Interviewer: The target is a HIT domain-containing protein, or possibly one domain of it: MENCIFCKIIKGELPSAKIYEDEETLAFLDIQPVQLGHALVIPKKHSDNFSQSLSEVINPLLHVCQKVGEAVKKGVAADGYNVSMNNGEAAGQIVHHLHFHVIPRYFNDGLKPWPHKKYKEGEIASVAAKITREL

The starting binder is a nanobody, numbered sequentially along its chain: QVQLQESGGGLVQAGGSLRLSCAASGSIDPGNVMGWYRQAPGKQREFVAISSEAYTMEAGSVKGRFTISRDNAKNTVYLQMNSLEPEDTAVYYCNVFNYTAMYWGQGTQVTVSA

Designer: All structures and binding effects here are predicted from computer models of the interface, and none is measured.

Interviewer: Suppose the starting binder acquires G31W. Which way does binding move?

Designer: Upward, the predictions say. Binder G31, in CDR1, has no side chain and only grazes target Q32, whereas tryptophan packs against it. A broad, flat ring can cover the length of a glutamine side chain, and that added surface probably explains the gain. The candidate with W31 becomes the running best.

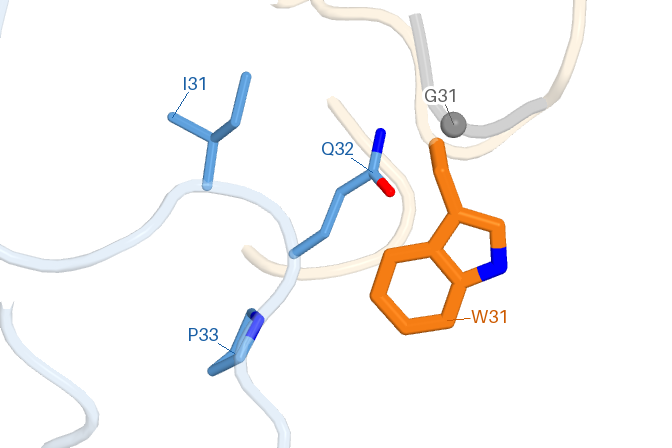
G31W beside target I31, Q32 and P33, with the old residue in gray, the new side chain in orange and the target's residues in blue. Dashes in these pictures mark polar contacts in a single prediction; some don't hold up in repeat predictions, and the text doesn't count them.

Interviewer: What does M57I do to affinity for the target?

Designer: It sharply reduces predicted affinity. Binder M57, in CDR2, lies against target P15 and S16, but with isoleucine the binder has no reliable docked position. Both residues are hydrophobic, so shape may be the issue: methionine is long and flexible, while isoleucine is shorter and branches next to the backbone. M57 stays.

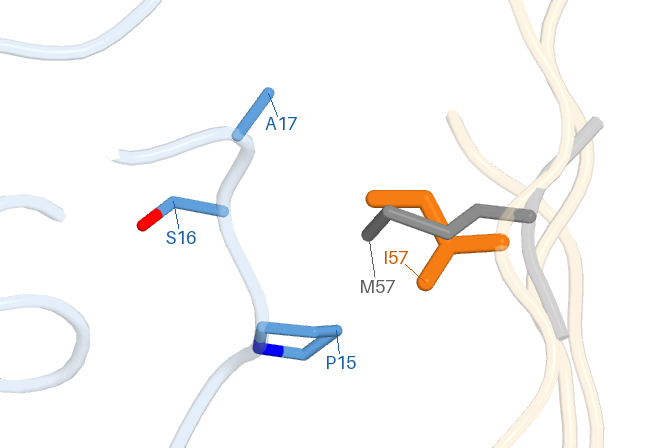
M57I with target P15, S16 and A17.

Interviewer: How does V33I compare with the running best?

Designer: It is expected to underperform by a wide margin. Binder V33, in CDR1, rests on target I31, and the isoleucine candidate yields no trustworthy model of the complex. The substitution adds just one carbon, so I infer that the fit is already snug, though there are no new contacts to check that against. V33 is kept.

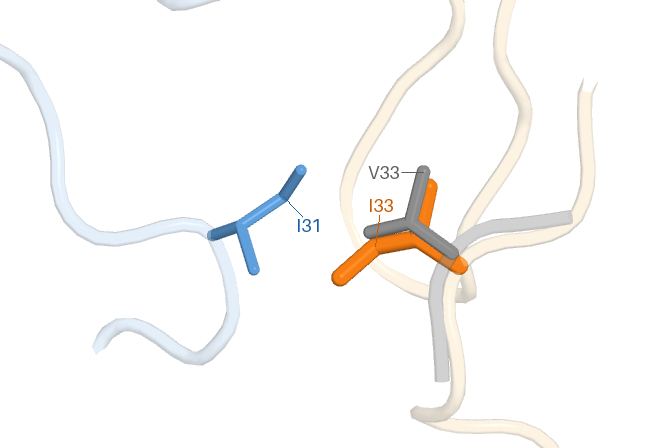
V33I with target I31.

Interviewer: Is binding stronger or weaker with Y99F?

Designer: Much weaker, as modelled. Binder Y99, in CDR3, packs against target F6, D30, I31 and V95, and hydrogen-bonds to D30 and to the backbone of I31. Phenylalanine keeps the ring but lacks the hydroxyl, and this candidate cannot be placed on the target with confidence. That suggests the polar tip helps anchor the ring among its hydrophobic neighbours. Y99 remains.

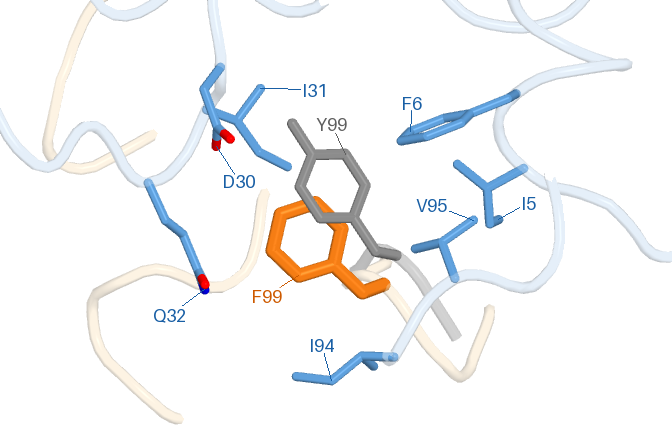
Y99F among target I5, F6, D30, I31, Q32, I94 and V95.

Interviewer: If the running best takes on Y55F and M102V together, where does binding go?

Designer: Up, most likely. In CDR2, binder F55 sits on target I31 just as the tyrosine does, and a purely hydrocarbon ring is a reasonable partner for isoleucine. In CDR3, binder M102 reaches target K8 and L14, while the shorter valine keeps only K8.

Contacts also shift elsewhere. Binder M57 picks up target A17, and binder Y99 trades target F6 for Q32. Binder Y37 loses target L14, and binder F97 loses target I5. The nanobody may be seated a little differently, but neither substitution can be credited alone. Both go into the running best.

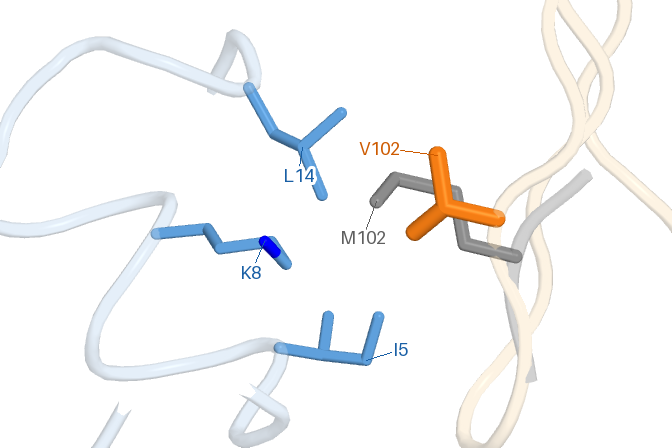
M102V with target I5, K8 and L14.

Interviewer: What effect does F55T have on affinity?

Designer: The prediction is a steep drop. Binder F55 covers target I31, and with threonine no convincing binding arrangement emerges. Tyrosine and phenylalanine both make that contact, so the ring looks like the useful feature. A small, partly polar side chain presumably leaves the isoleucine poorly covered. F55 is retained.

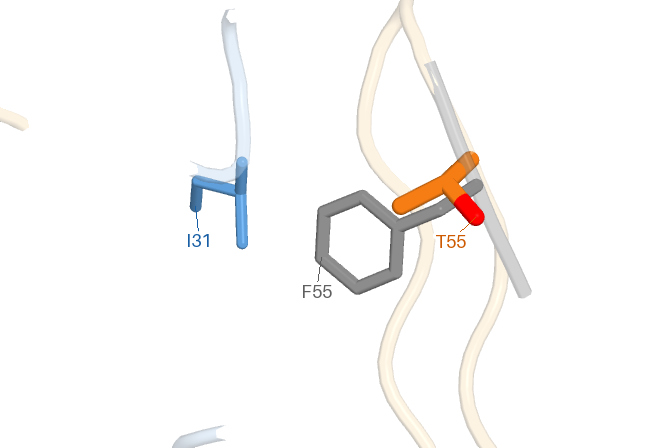
F55T with target I31.

Interviewer: Assess W31Q against the running best.

Designer: It falls far short in the predictions. Glutamine at binder position 31 still packs on target Q32, and binder Y99 even regains target F6, so the list of touching residues does not explain the loss. Since tryptophan fares better than both glycine and glutamine, my inference is that a large, rigid face matters more here than simply reaching Q32. W31 stays.

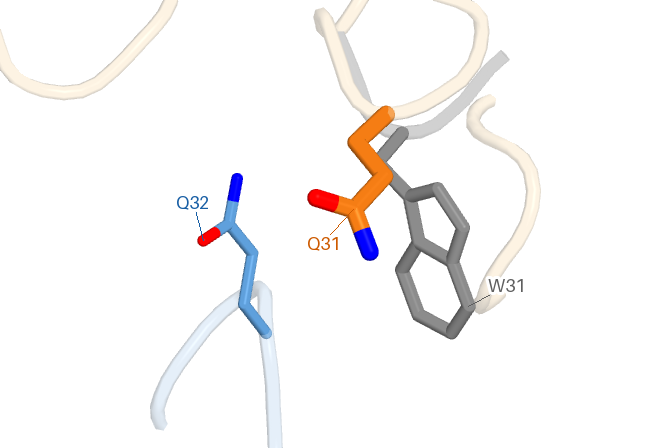
W31Q with target Q32.

Interviewer: Which word fits binding with N32D and A101S together, stronger or weaker?

Designer: Stronger, by the computed comparison. Binder position 32, in CDR1, has no lasting contact with the target as either asparagine or aspartate. Binder position 101, in CDR3, only brushes target I5 as either alanine or serine. The new negative charge or the new hydroxyl could influence loop shape, but the contacts show no cause, and the two effects cannot be separated. Both substitutions are carried forward.

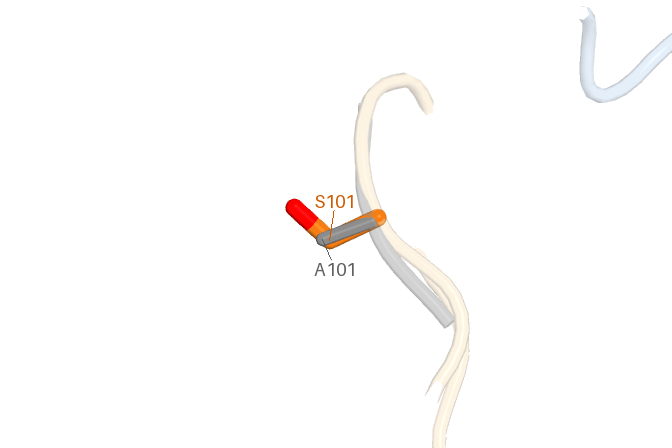
A101S, with no target residue near enough to be drawn.

Interviewer: Imagine the running best with I28V. Which way does binding go?

Designer: Probably nowhere; the prediction is about flat. Binder position 28, in CDR1, makes no consistent contact with the target with either side chain. Trimming one carbon while keeping a branched hydrophobic residue seems to matter little there. The running best keeps I28.

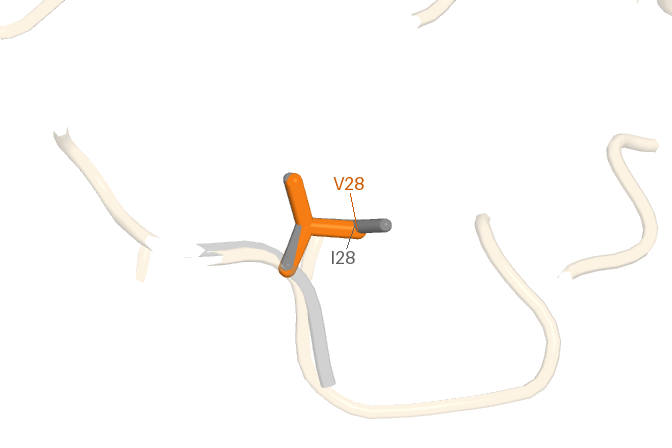
I28V, with no target residue close enough to show.

Interviewer: And what does E53V do to affinity?

Designer: It raises predicted affinity. Neither glutamate nor valine at binder position 53, in CDR2, touches the target steadily, and the only contact change is that binder F97 comes off target P15. That does not account for a gain. Removing a negative charge or restricting the loop with a branched residue might help, but both are guesses. V53 joins the running best.

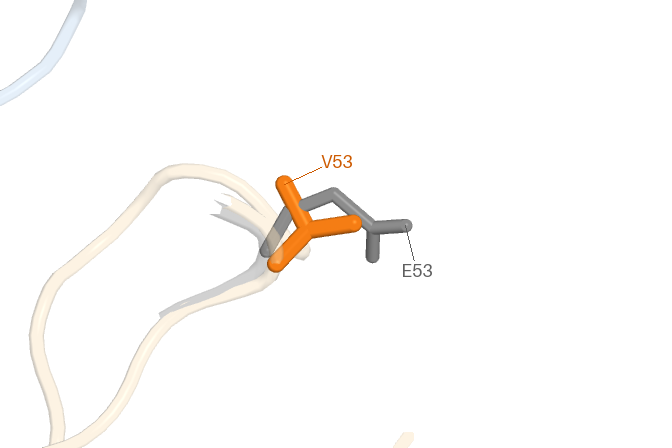
E53V, with no target residue within drawing range.

Interviewer: How does the Y99E candidate measure up to the running best?

Designer: It probably underperforms. At this stage binder Y99 hydrogen-bonds to target D30 and packs against target I31, Q32, I94 and V95. Glutamate holds on to only I94 and V95, and binder V33 also loses its contact with target I31.

Glutamate has no ring, and its carboxylate would tend to repel D30, whereas a tyrosine hydroxyl can donate a hydrogen bond to it. Taken with Y99F, this suggests the site wants the ring and the donor together. Y99 is kept.

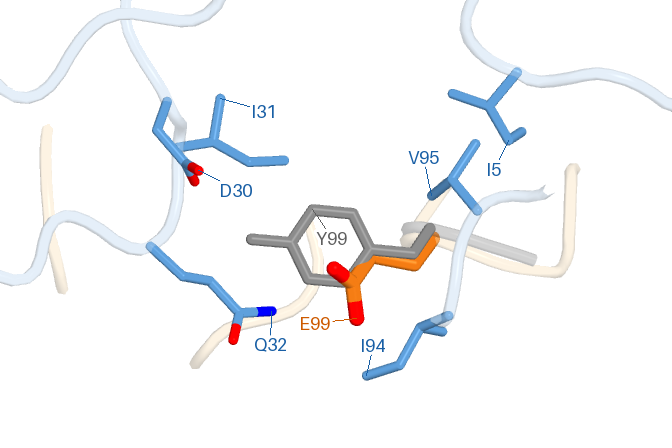
Y99E among target I5, D30, I31, Q32, I94 and V95.

Interviewer: Stronger or weaker binding with I50F?

Designer: Weaker, according to the models. Binder position 50, in CDR2, packs on target P15 with either residue. Phenylalanine even brings extra contacts: binder Y37, in the framework, packs on target L14 and hydrogen-bonds to its backbone, and binder F97 returns to target P15.

Those additions do not explain the decline. Aromatic rings often suit proline, but binder Y37, F47 and M57 already surround this one, so the extra bulk may strain the fit. More contacts need not mean a better design, and I50 stays.

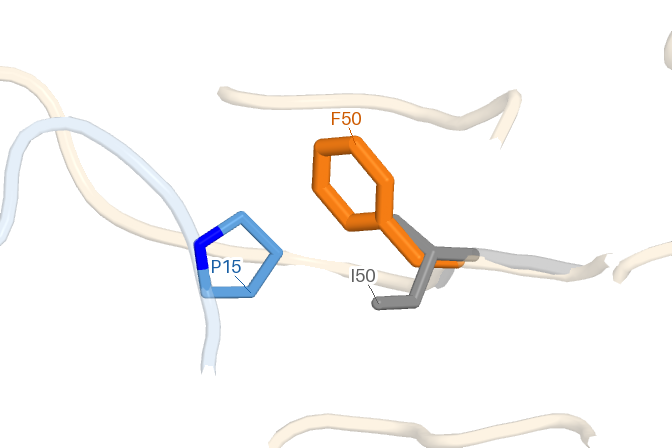
I50F with target P15.

Interviewer: Say the running best, now carrying V53, acquires I28V. Where does binding move?

Designer: It is again expected to stay about level. Binder position 28 still has no steady partner on the target as isoleucine or valine, which agrees with the earlier comparison. The running best is unchanged.

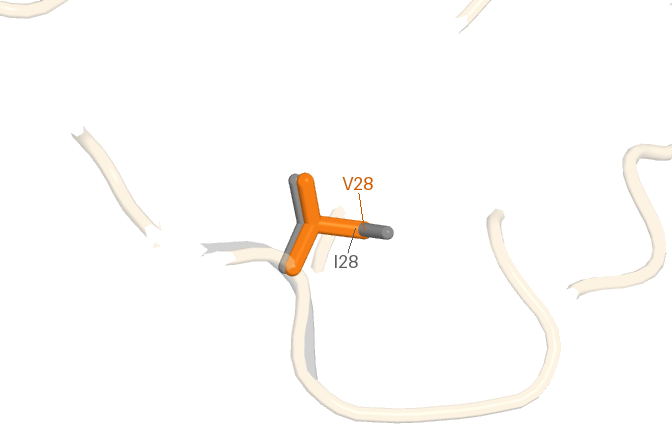
I28V, with no target residue close enough to appear.

Interviewer: How does D29T affect affinity?

Designer: It leaves predicted affinity much as it is. Binder position 29, in CDR1, forms no persistent contact with the target before or after. Exchanging a negative side chain for a neutral polar one has little apparent effect, so shedding negative charge is no general recipe for this binder. D29 remains.

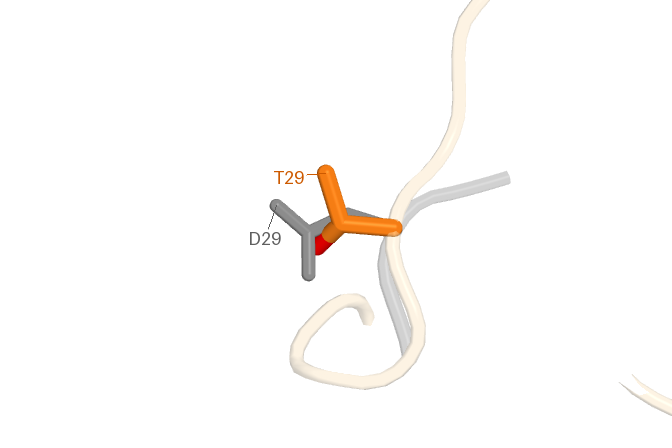
D29T, with no target residue near enough to show.

Interviewer: Weigh F55Y and M57L together against the running best.

Designer: The pair likely underperforms. Tyrosine at binder position 55 still packs on target I31. The visible loss is at binder position 57, where methionine spans target P15, S16 and A17 but leucine only skims S16. That fits the idea from M57I that a long, unbranched chain suits this stretch, although the restored hydroxyl at position 55 may share responsibility. Neither substitution is adopted.

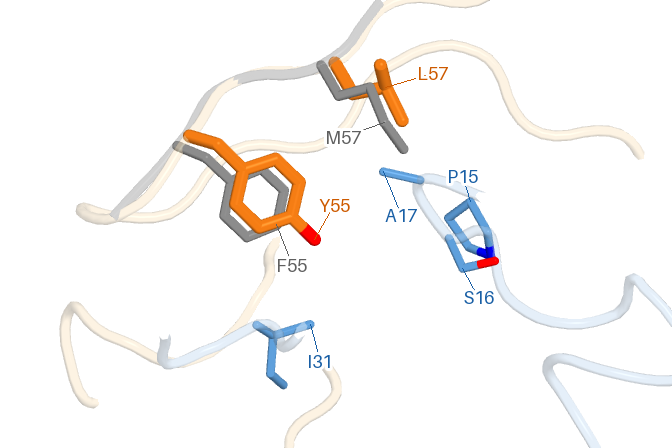
M57L and F55Y with target P15, S16, A17 and I31.

Interviewer: Which design comes out best overall?

Designer: The one carrying G31W, N32D, E53V, Y55F, A101S and M102V. It is predicted to bind far better than the starting nanobody, though confidence in its modelled interface is only moderate.

Its sequence is: QVQLQESGGGLVQAGGSLRLSCAASGSIDPWDVMGWYRQAPGKQREFVAISSVAFTMEAGSVKGRFTISRDNAKNTVYLQMNSLEPEDTAVYYCNVFNYTSVYWGQGTQVTVSA

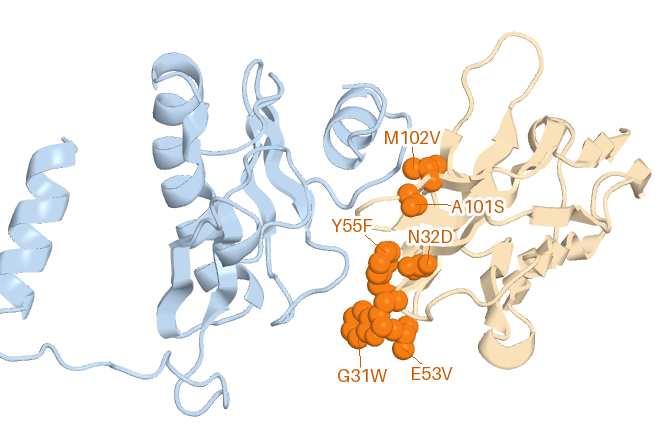
The whole final complex, with the target in pale blue, the binder in pale orange and the side chains that differ from the start as orange spheres.

Interviewer: What does this target want from a binder?

Designer: The predictions favor close, mostly hydrophobic packing on its loops, with a polar anchor. That anchor is binder Y99, which hydrogen-bonds to target D30 while lying against I31, Q32, I94 and V95. Target I31 is also best served by a compact valine at binder position 33 and an aromatic ring at 55, and target Q32 by a broad tryptophan at binder position 31.

Around target P15, the favored arrangement is binder Y37, F47 and an aliphatic I50, with a flexible M57 extending along target S16 and A17. Binder F97 on target L14 and binder V102 on target K8 complete the interface. Binder D32, V53 and S101 belong to the favored design without a clear role in contact, while the substitutions tried at 28 and 29 make little difference.

The predictions argue against removing the hydroxyl or introducing an acid at binder position 99, replacing the rings at 31 or 55 with smaller polar residues, adding bulk at 33 or 50, and putting a branched side chain at 57.